# Substitutions in an antibody Fv against a MIP18 family-like protein

The target is a bacterial MIP18 family-like domain-containing protein.

Target sequence: MKQFVPLKLDDSENHEKPVQQELPPSDAPVVDRIIANIKTVYDPEIPVDIFSLGLIYSVRFYEETKKAEVVMTLTSPGCFAAGMIPGQVEQKVLEVPEVETVHVELTFDPPWDKSMMSEAAKLELGFW

Starting Fv, with heavy and light chains each numbered sequentially: VH: QVQLQQSGTELKKPGASVKISCKATGYTSTVIIIEWIKQRPGHGLEWIGEILLQTGQANYNENFKGKATFTANTSSNTVYMQLSSLTSEDSAVYYCARRRRFKGLAYWGQGTLVTVSA VL: DIVMTQSQKFMSTSVGDRVSVTCKASQNVDDFLAWYQEKPGQSPKTLIYSASYRQSGVPDRFTGSASGTDFTLTITNVQSEDLAEYFCQQDYEYPFTFGGGTKLEIK

Computed backbone of the complex, before any changes:
């Protein structure tokens, strides 16, 4: 019944490097640049970016309307992040020049679980 | 070592209010979430709510809205719970405890006994 | 609200035994489940978090497990110092409710 799964990081290369991500070139696809900006958003309780936590289910950009749509979740419904993170995502997505409007949908269907984190995030948080 | 120190025992009359403190020491984190728990004999543990010390933002159990109010003083790493319009049903031990994401209530205060009697 | 049910309020056992304390959630809480131990005259302390992870300093004779919404705290080789009340709590969805508690007595 669940129609969403987390977008996956490319984890083929796990060299010790700064958590800070490199911005893609300005001519990269709009969706890739949206995702790069989303990766700069961190959970207030967890020192891991929200993309590595597996909180982003879907990112779409509609060329005709210049609208971005982001479907996301949180680690559980009971958290302080619910009042902060969706707005931060909206703000970061709007920083992409081609994006004129954004809709961020918060859903718990499917519910998040720890398997949705990147392998690096699992190691950082002590979940193997 | 992380420690939570609560204020001492309170004896109150019905209709009064009480303010309990919980001071966090030994922390290096910029995020401190303190939960408040009520324990009465025969009623187990009840979650009252929680407060994010750094912002003062709180979430309350509906059963305690209007009864409990949380505040925070970030300069002293102290949170407070005020209980209003006390009745004998408010006689309990009240704990503060630090919640950590994925780790439950990792650290507990020593408890504060509140006794409400005529 | 999510109701956490500990169906046995009292249990009696002997040193060296194996005992299981159960907790059932009224709906899915994933693994957002903790077990607390409250010894007489002491504040509660955390034994298990995330359903199955042992808090630092807790003996390995305490284990947590889950099957769907059924959660179990198992104590093997019970010791006299295990005399306590045991509580489960979910922290998946507000309000973060506790089970009613299980008092373990040691003969």
């Amino acid at each position: 019944m669940k129609q969403f799964v987390p977008l996956k990081l490319d984890d083929s290369e796990n060299h010790e490097k700064p958590v800070q991500q490199e911005l893609p070139p300005s001519d990269a696809p709009v969706v890739d640049r949206i995702i790069a900006n989303i990766k700069t958003v961190y959970d207030p309780e967890i020192p891991v970016d929200i993309f590595s936590l597996g909180l982003i289910y879907s990112v779409r950009f509609y060329e005709e309307t210049k609208k971005a749509e982001v479907v996301m979740t949180l680690t559980s419904p009971g958290c302080f992040a619910a009042g902060m993170i969706p707005g931060q995502v909206e703000q970061k997505v709007l920083e992409v020049p081609e994006v004129e409007t954004v809709h961020v949908e918060l859903t718990f269907d499917p519910p998040w679980d720890k398997s949705m984190m990147s392998e690096a995030a699992k190691l950082e948080l002590g979940f193997w | 070592q992380v420690q939570l120190q609560q204020s001492g025992t309170e004896l109150k009359k019905p209709g009064a209010s009480v303010k309990i403190s919980c001071k966090a020491t030994g922390y290096t984190s910029t995020v401190i979430i303190i939960e408040w728990i009520k324990q009465r004999p025969g009623h187990g543990l009840e979650w009252i709510g929680e407060i994010l010390l750094q912002t003062g933002q709180a979430n309350y159990n509906e059963n305690f809205k209007g009864k409990a109010t949380f505040t925070a003083n970030t300069s002293s790493n102290t949170v407070y719970m005020q209980l209003s319009s006390l009745t004998s049903e408010d006689s309990a031990v009240y704990y503060c405890a630090r919640r950590r994401r994925f780790k439950g209530l990792a650290y507990w205060g020593q408890g504060t006994l509140v006794t409400v009697s005529a | 609200d999510i109701v956490m049910t500990q169906s046995q309020k009292f249990m009696s056992t002997s040193v060296g035994d194996r005992v299981s304390v159960t907790c059932k959630a009224s709906q899915n809480v994933d693994d957002f489940l903790a077990w607390y131990q409250e010894k007489p005259g002491q504040s509660p302390k955390t034994l298990i978090y995330s359903a199955s992870y042992r808090q630092s300093g807790v003996p390995d004779r305490f284990t947590g497990s889950a099957s769907g919404t059924d959660f179990t705290l198992t104590i093997t080789n019970v010791q006299s110092e295990d005399l306590a009340e045991y509580f489960c709590q979910q922290d998946y969805e507000y309000p973060f409710t506790f089970g009613g508690g299980t008092k373990l007595e040691i003969k």

All structures and binding effects described here are inferred by computation, not observed in experiments.

## Heavy R101T with light D31N, Y92F and F96M

Heavy R101T with light D31N, Y92F and F96M, computed against the starting design, is strongly negative for binding. No reliable pose emerges. In the starting design, heavy R101 forms a salt bridge with target E45, and light D31 forms one with target K114. Light Y92 and F96 lie along the target's S76–G78 stretch. Removing both charge pairs is a plausible cause, although the four substitutions cannot be separated.

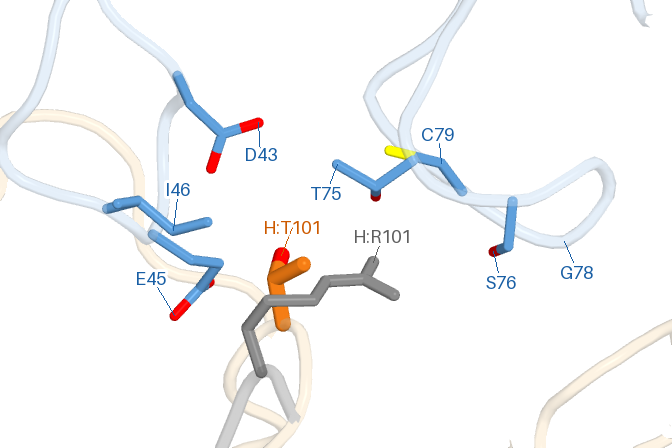
Heavy R101T near target D43, E45 and I46, with the old side chain gray, the new one orange and target residues blue. Only one of the repeated predictions is pictured each time, with dashes for its possible hydrogen bonds; a bond that most other predictions lack is treated as absent in the text.

## Heavy V31S and Q57A

Should heavy V31S and Q57A be adopted, the target is predicted to be held more weakly. Position 31, in CDR-H1, trades packing on target E45 for packing and a hydrogen bond at target P44, while heavy A57 still touches target F80. The salt bridge from heavy R101 to target E45 disappears, so the loss may reflect poorer engagement of that glutamate.

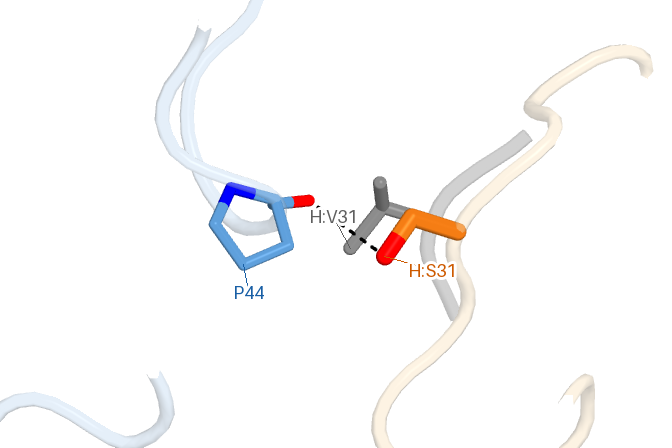
Heavy V31S beside target P44, with the old binder laid onto the new pose.

## Light Y53F

Light Y53F leaves predicted binding essentially as it was. Both rings pack on target F127 from CDR-L2, which suggests that the hydroxyl contributes little. The starting design remains the current lead.

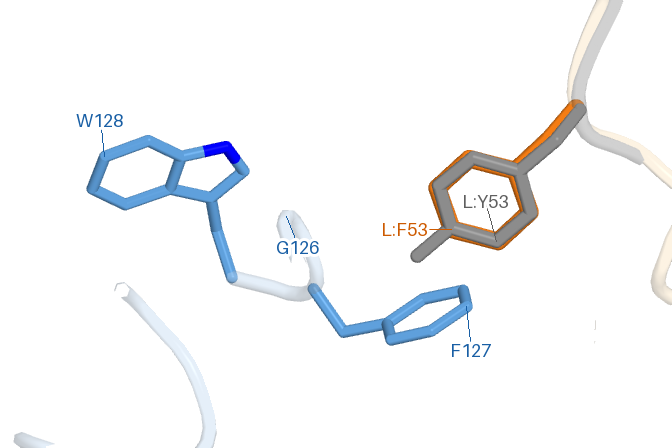
Light Y53F with target G126, F127 and W128.

## Heavy V31S and I32L with light Y53N and F96W

The variant carrying heavy V31S and I32L with light Y53N and F96W is modelled to bind less tightly than the current lead. Light N53 gives up the contact with target F127, light W96 keeps the one with target G78, and heavy position 32 makes no consistent contact in either form. Heavy S31 again turns to target P44, and heavy R101 again loses its salt bridge. Light S50 also loses a hydrogen bond to target K114. Any of these losses could contribute.

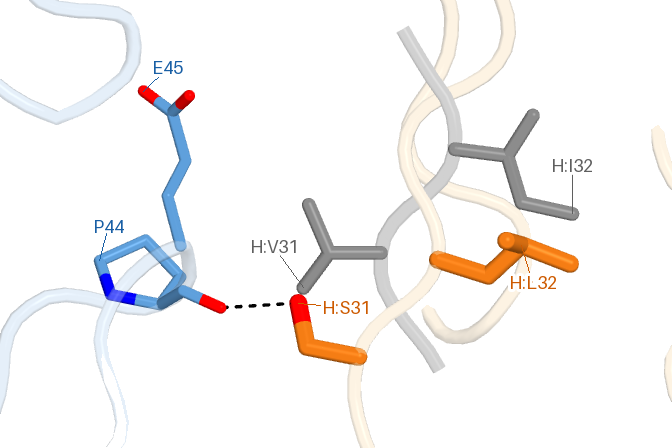
Heavy V31S and I32L near target P44 and E45.

## Heavy F102I

Scoring of heavy F102I places it far below the current lead in predicted binding. From CDR-H3, the phenylalanine packs on target I46, T75, W112, K114 and F127. Isoleucine loses T75 and K114, and new contacts from neighbouring heavy R101 and K103 do not compensate. A flat aromatic ring probably fills this largely hydrophobic site better than a shorter, branched side chain.

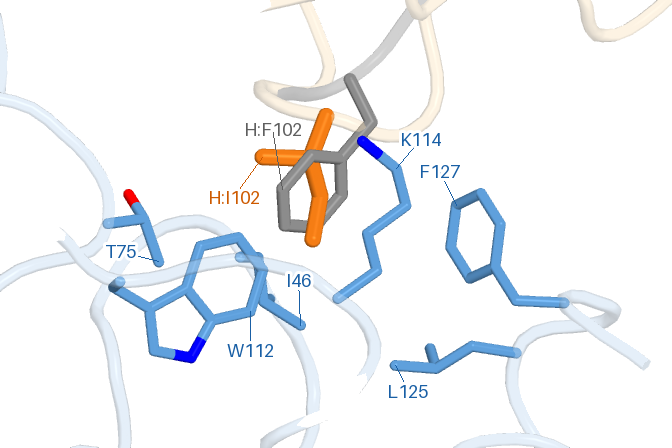
Heavy F102I among target I46, T75, W112, K114 and F127.

## Light S50F

Light S50F, computed against the current lead, is positive for binding. The serine's hydrogen bond to target K114 gives way to packing on both K114 and F127. Light F32 also gains contact with target T75, while heavy F102 loses K114. Covering an aromatic ring and the lysine's hydrocarbon stem appears to be worth more than the polar contact. This variant becomes the current lead.

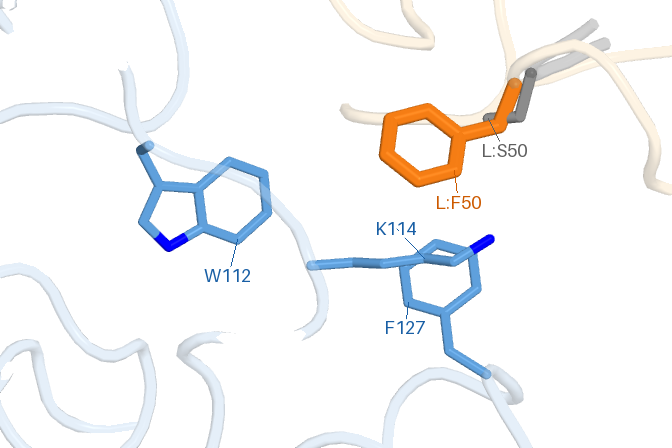
Light S50F with target W112, K114 and F127.

## Light E93Y

With light E93Y, the target is expected to be held more weakly. The CDR-L3 glutamate packs on target P77, and tyrosine keeps that contact while adding G78. The contacts do not explain the decline.

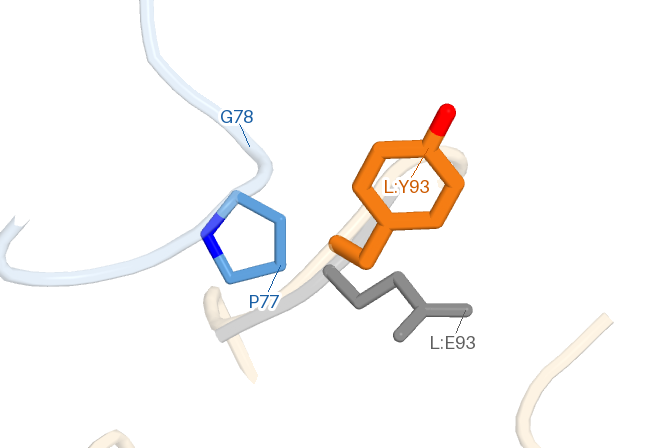
Light E93Y beside target P77 and G78.

## Light F32I and Y94L

Light F32I and Y94L together sharply reduce predicted binding. The complex can no longer be placed with confidence. In the current lead, light F32 packs on target T75, S76 and W112, and light Y94 on target G78 and C79. The branched replacements may cover this loop less well than the rings, but neither substitution is isolated here.

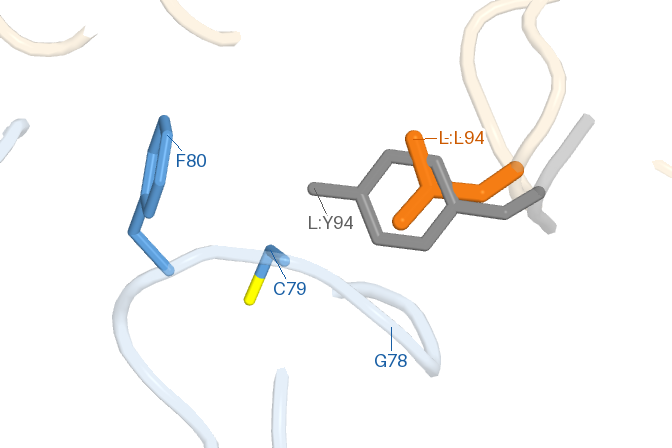
Light Y94L near target G78, C79 and F80.

## Heavy A58S

The heavy A58S variant is predicted to bind about as tightly as the current lead. This CDR-H2 position only grazes target F80 with either residue, so the added hydroxyl probably has little to act on. Alanine is retained.

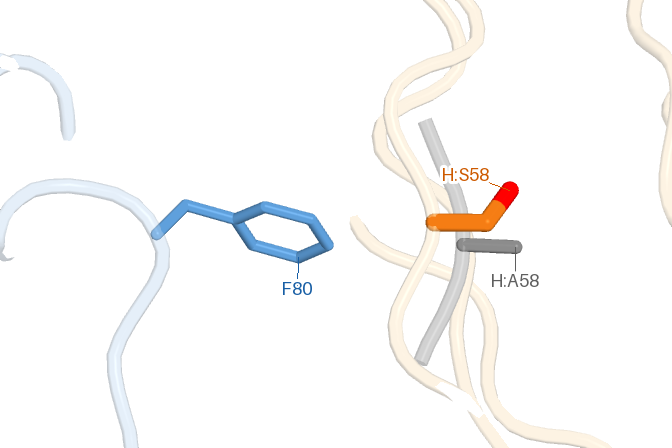
Heavy A58S near target F80.

## Heavy F102I with light F32K

Heavy F102I with light F32K falls far below the current lead in computed binding. The trial yields no dependable pose. Both phenylalanines had packed on target T75 and W112, so the pair strips two rings from one patch and introduces a charge there. Heavy F102I was already strongly unfavourable alone, leaving the lysine's share unknown.

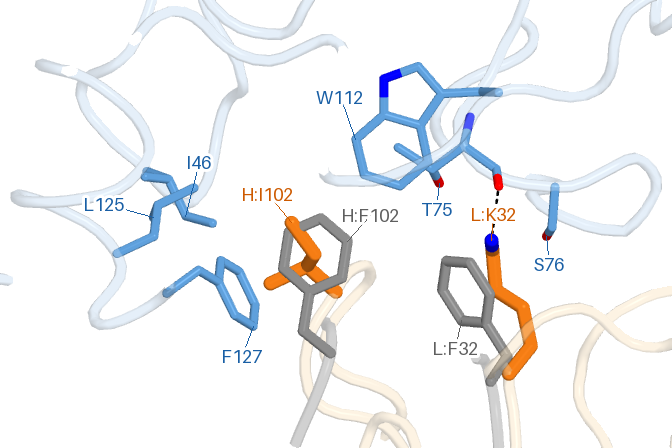
Heavy F102I and light F32K around target T75, S76, W112 and F127.

## Heavy E50I with light D30R, D31W and F50I

The computed effect of heavy E50I with light D30R, D31W and F50I is strongly negative for binding. Heavy I50 still packs on target F80, and light R30 gains a salt bridge with target D113. However, light W31 replaces the salt bridge to target K114 with packing on W112 and K114, and light I50 keeps only target F127. Weaker engagement of K114 is one possible cause among several.

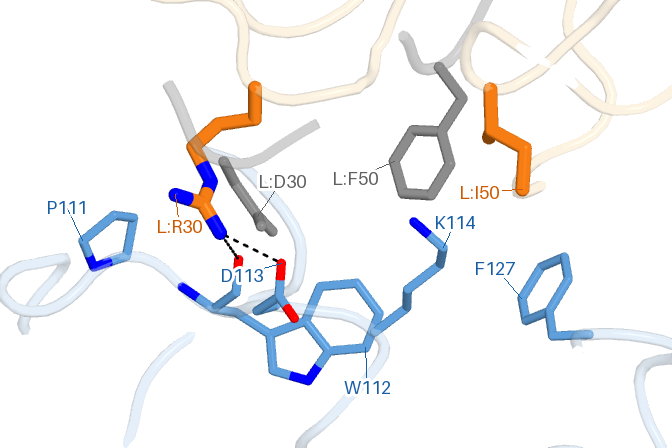
Light D30R and F50I with target P111, W112, D113, K114 and F127.

## Heavy R101K with light D30R

Should heavy R101K and light D30R be adopted, the target is predicted to be held more tightly. In CDR-L1, an aspartate lying against target D113 becomes an arginine that forms a salt bridge with it and packs on P111. Heavy K101 keeps the arginine's salt bridge to target D43 and its hydrogen bonds to E45 and T75. It loses the E45 salt bridge in this model but adds packing on D43 and T75.

Turning a like-charge pair into an attractive one is a reasonable explanation, although neither substitution is tested alone and light D31 now sits close to target D113. Both are carried into the current lead.

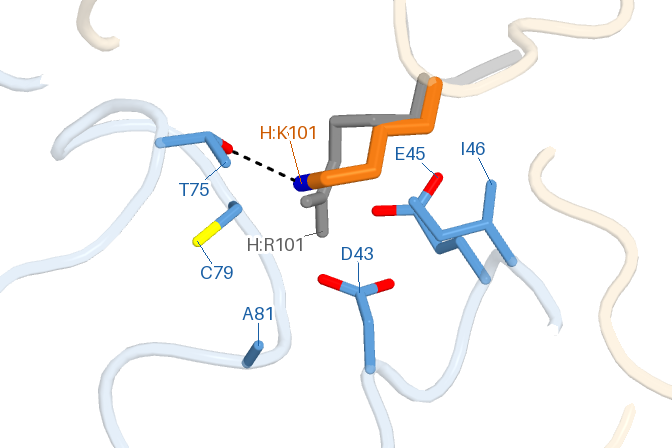
Heavy R101K with target D43, E45, I46 and T75.

## Heavy F102W with light Y92F

Heavy F102W and light Y92F greatly reduce modelled binding. Tryptophan keeps the contacts with target T75, W112, L125 and F127 and adds I46 and M117. Light F92 preserves the tyrosine's packing on target S76 and P77 and its backbone hydrogen bond with G78. These contacts do not account for the drop. The larger ring may fit poorly, but an effect of the lost hydroxyl cannot be excluded.

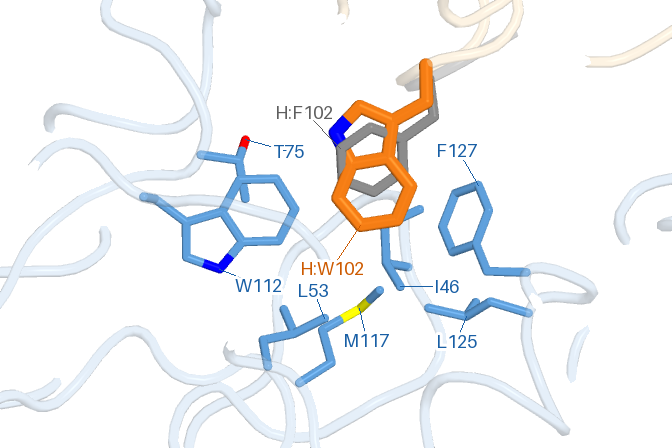
Heavy F102W among target I46, T75, W112, M117, L125 and F127, with the old binder laid onto the new pose.

## Light F32L

The light F32L variant is expected to bind less tightly than the current lead. Phenylalanine packs on target T75, S76 and W112, whereas leucine only brushes the first two. Light R30 also loses its salt bridge to target D113, and light Y94 its packing on target C79. The ring seems to span this patch and steady nearby contacts, consistent with the poor results of the isoleucine and lysine variants.

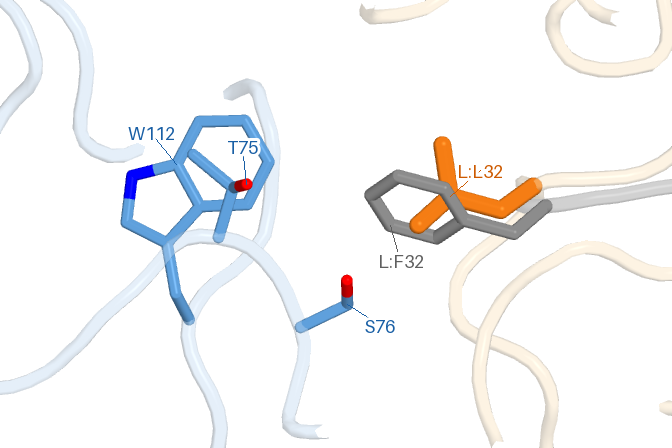
Light F32L with target T75, S76 and W112.

## Heavy L52S with light Y49W, F50M and E93Y

Scoring of heavy L52S with light Y49W, F50M and E93Y places the combination above the current lead in predicted binding. Light position 49, a framework site with no persistent contact before, now packs on target G126 and F127. Light M50 keeps F127 but releases K114. Heavy S52 and light Y93 still touch target F80 and P77, respectively. CDR-H1 contacts also shift, with heavy T30 packing on target E45 and I46 and heavy V31 moving from E45 to a backbone hydrogen bond with P44.

Wider coverage of target F127 may underlie the gain, but no single substitution can be credited, and light E93Y was unfavourable alone. All four are carried forward.

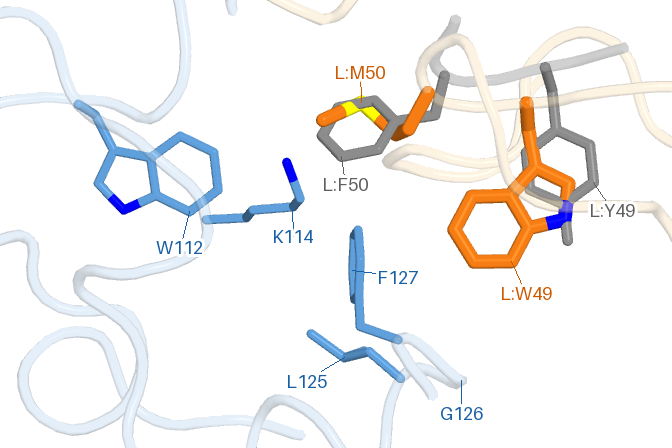
Light F50M and Y49W near target K114, G126 and F127.

## The final design and the target's preferences

The best design overall carries heavy L52S and R101K with light D30R, Y49W, S50M and E93Y. It has a confidently modelled interface and is predicted to bind far better than the starting design.

Final sequence: VH: QVQLQQSGTELKKPGASVKISCKATGYTSTVIIIEWIKQRPGHGLEWIGEISLQTGQANYNENFKGKATFTANTSSNTVYMQLSSLTSEDSAVYYCARRRKFKGLAYWGQGTLVTVSA VL: DIVMTQSQKFMSTSVGDRVSVTCKASQNVRDFLAWYQEKPGQSPKTLIWMASYRQSGVPDRFTGSASGTDFTLTITNVQSEDLAEYFCQQDYYYPFTFGGGTKLEIK

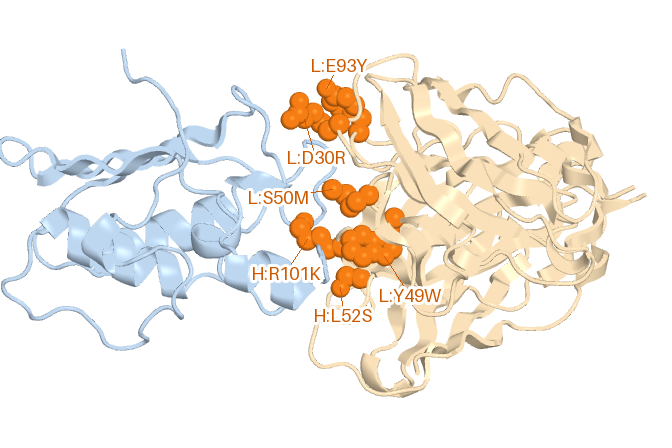
The whole final complex, with the target pale blue, the binder pale orange and side chains that differ from the start as orange spheres.

The predictions favor aromatic packing on the target's T75 and W112 patch. Phenylalanine is preferred at heavy 102 and light 32, the two positions where a single aliphatic replacement lowers computed binding. Around target F127, they favor broad hydrophobic cover, supplied by light W49, M50 and Y53, with phenylalanine equally acceptable at 53. Light Y92, Y94 and F96 line the target's S76–C79 stretch, though their individual requirements remain untested.

Complementary charges surround this packing. In the final model, heavy K101 pairs with target D43 and E45, heavy R99 with E45, light R30 with D113, and light D31 with K114. The predictions therefore favor long basic side chains at heavy 101 and light 30 and an acid at light 31, although that evidence comes from combined substitutions.

The changes to avoid, by these predictions, are shrinking either central phenylalanine and combinations that remove the charge at heavy 101 or light 31. Added bulk also calls for caution, since light E93Y alone and the variant containing heavy F102W both gain contacts yet lose predicted affinity.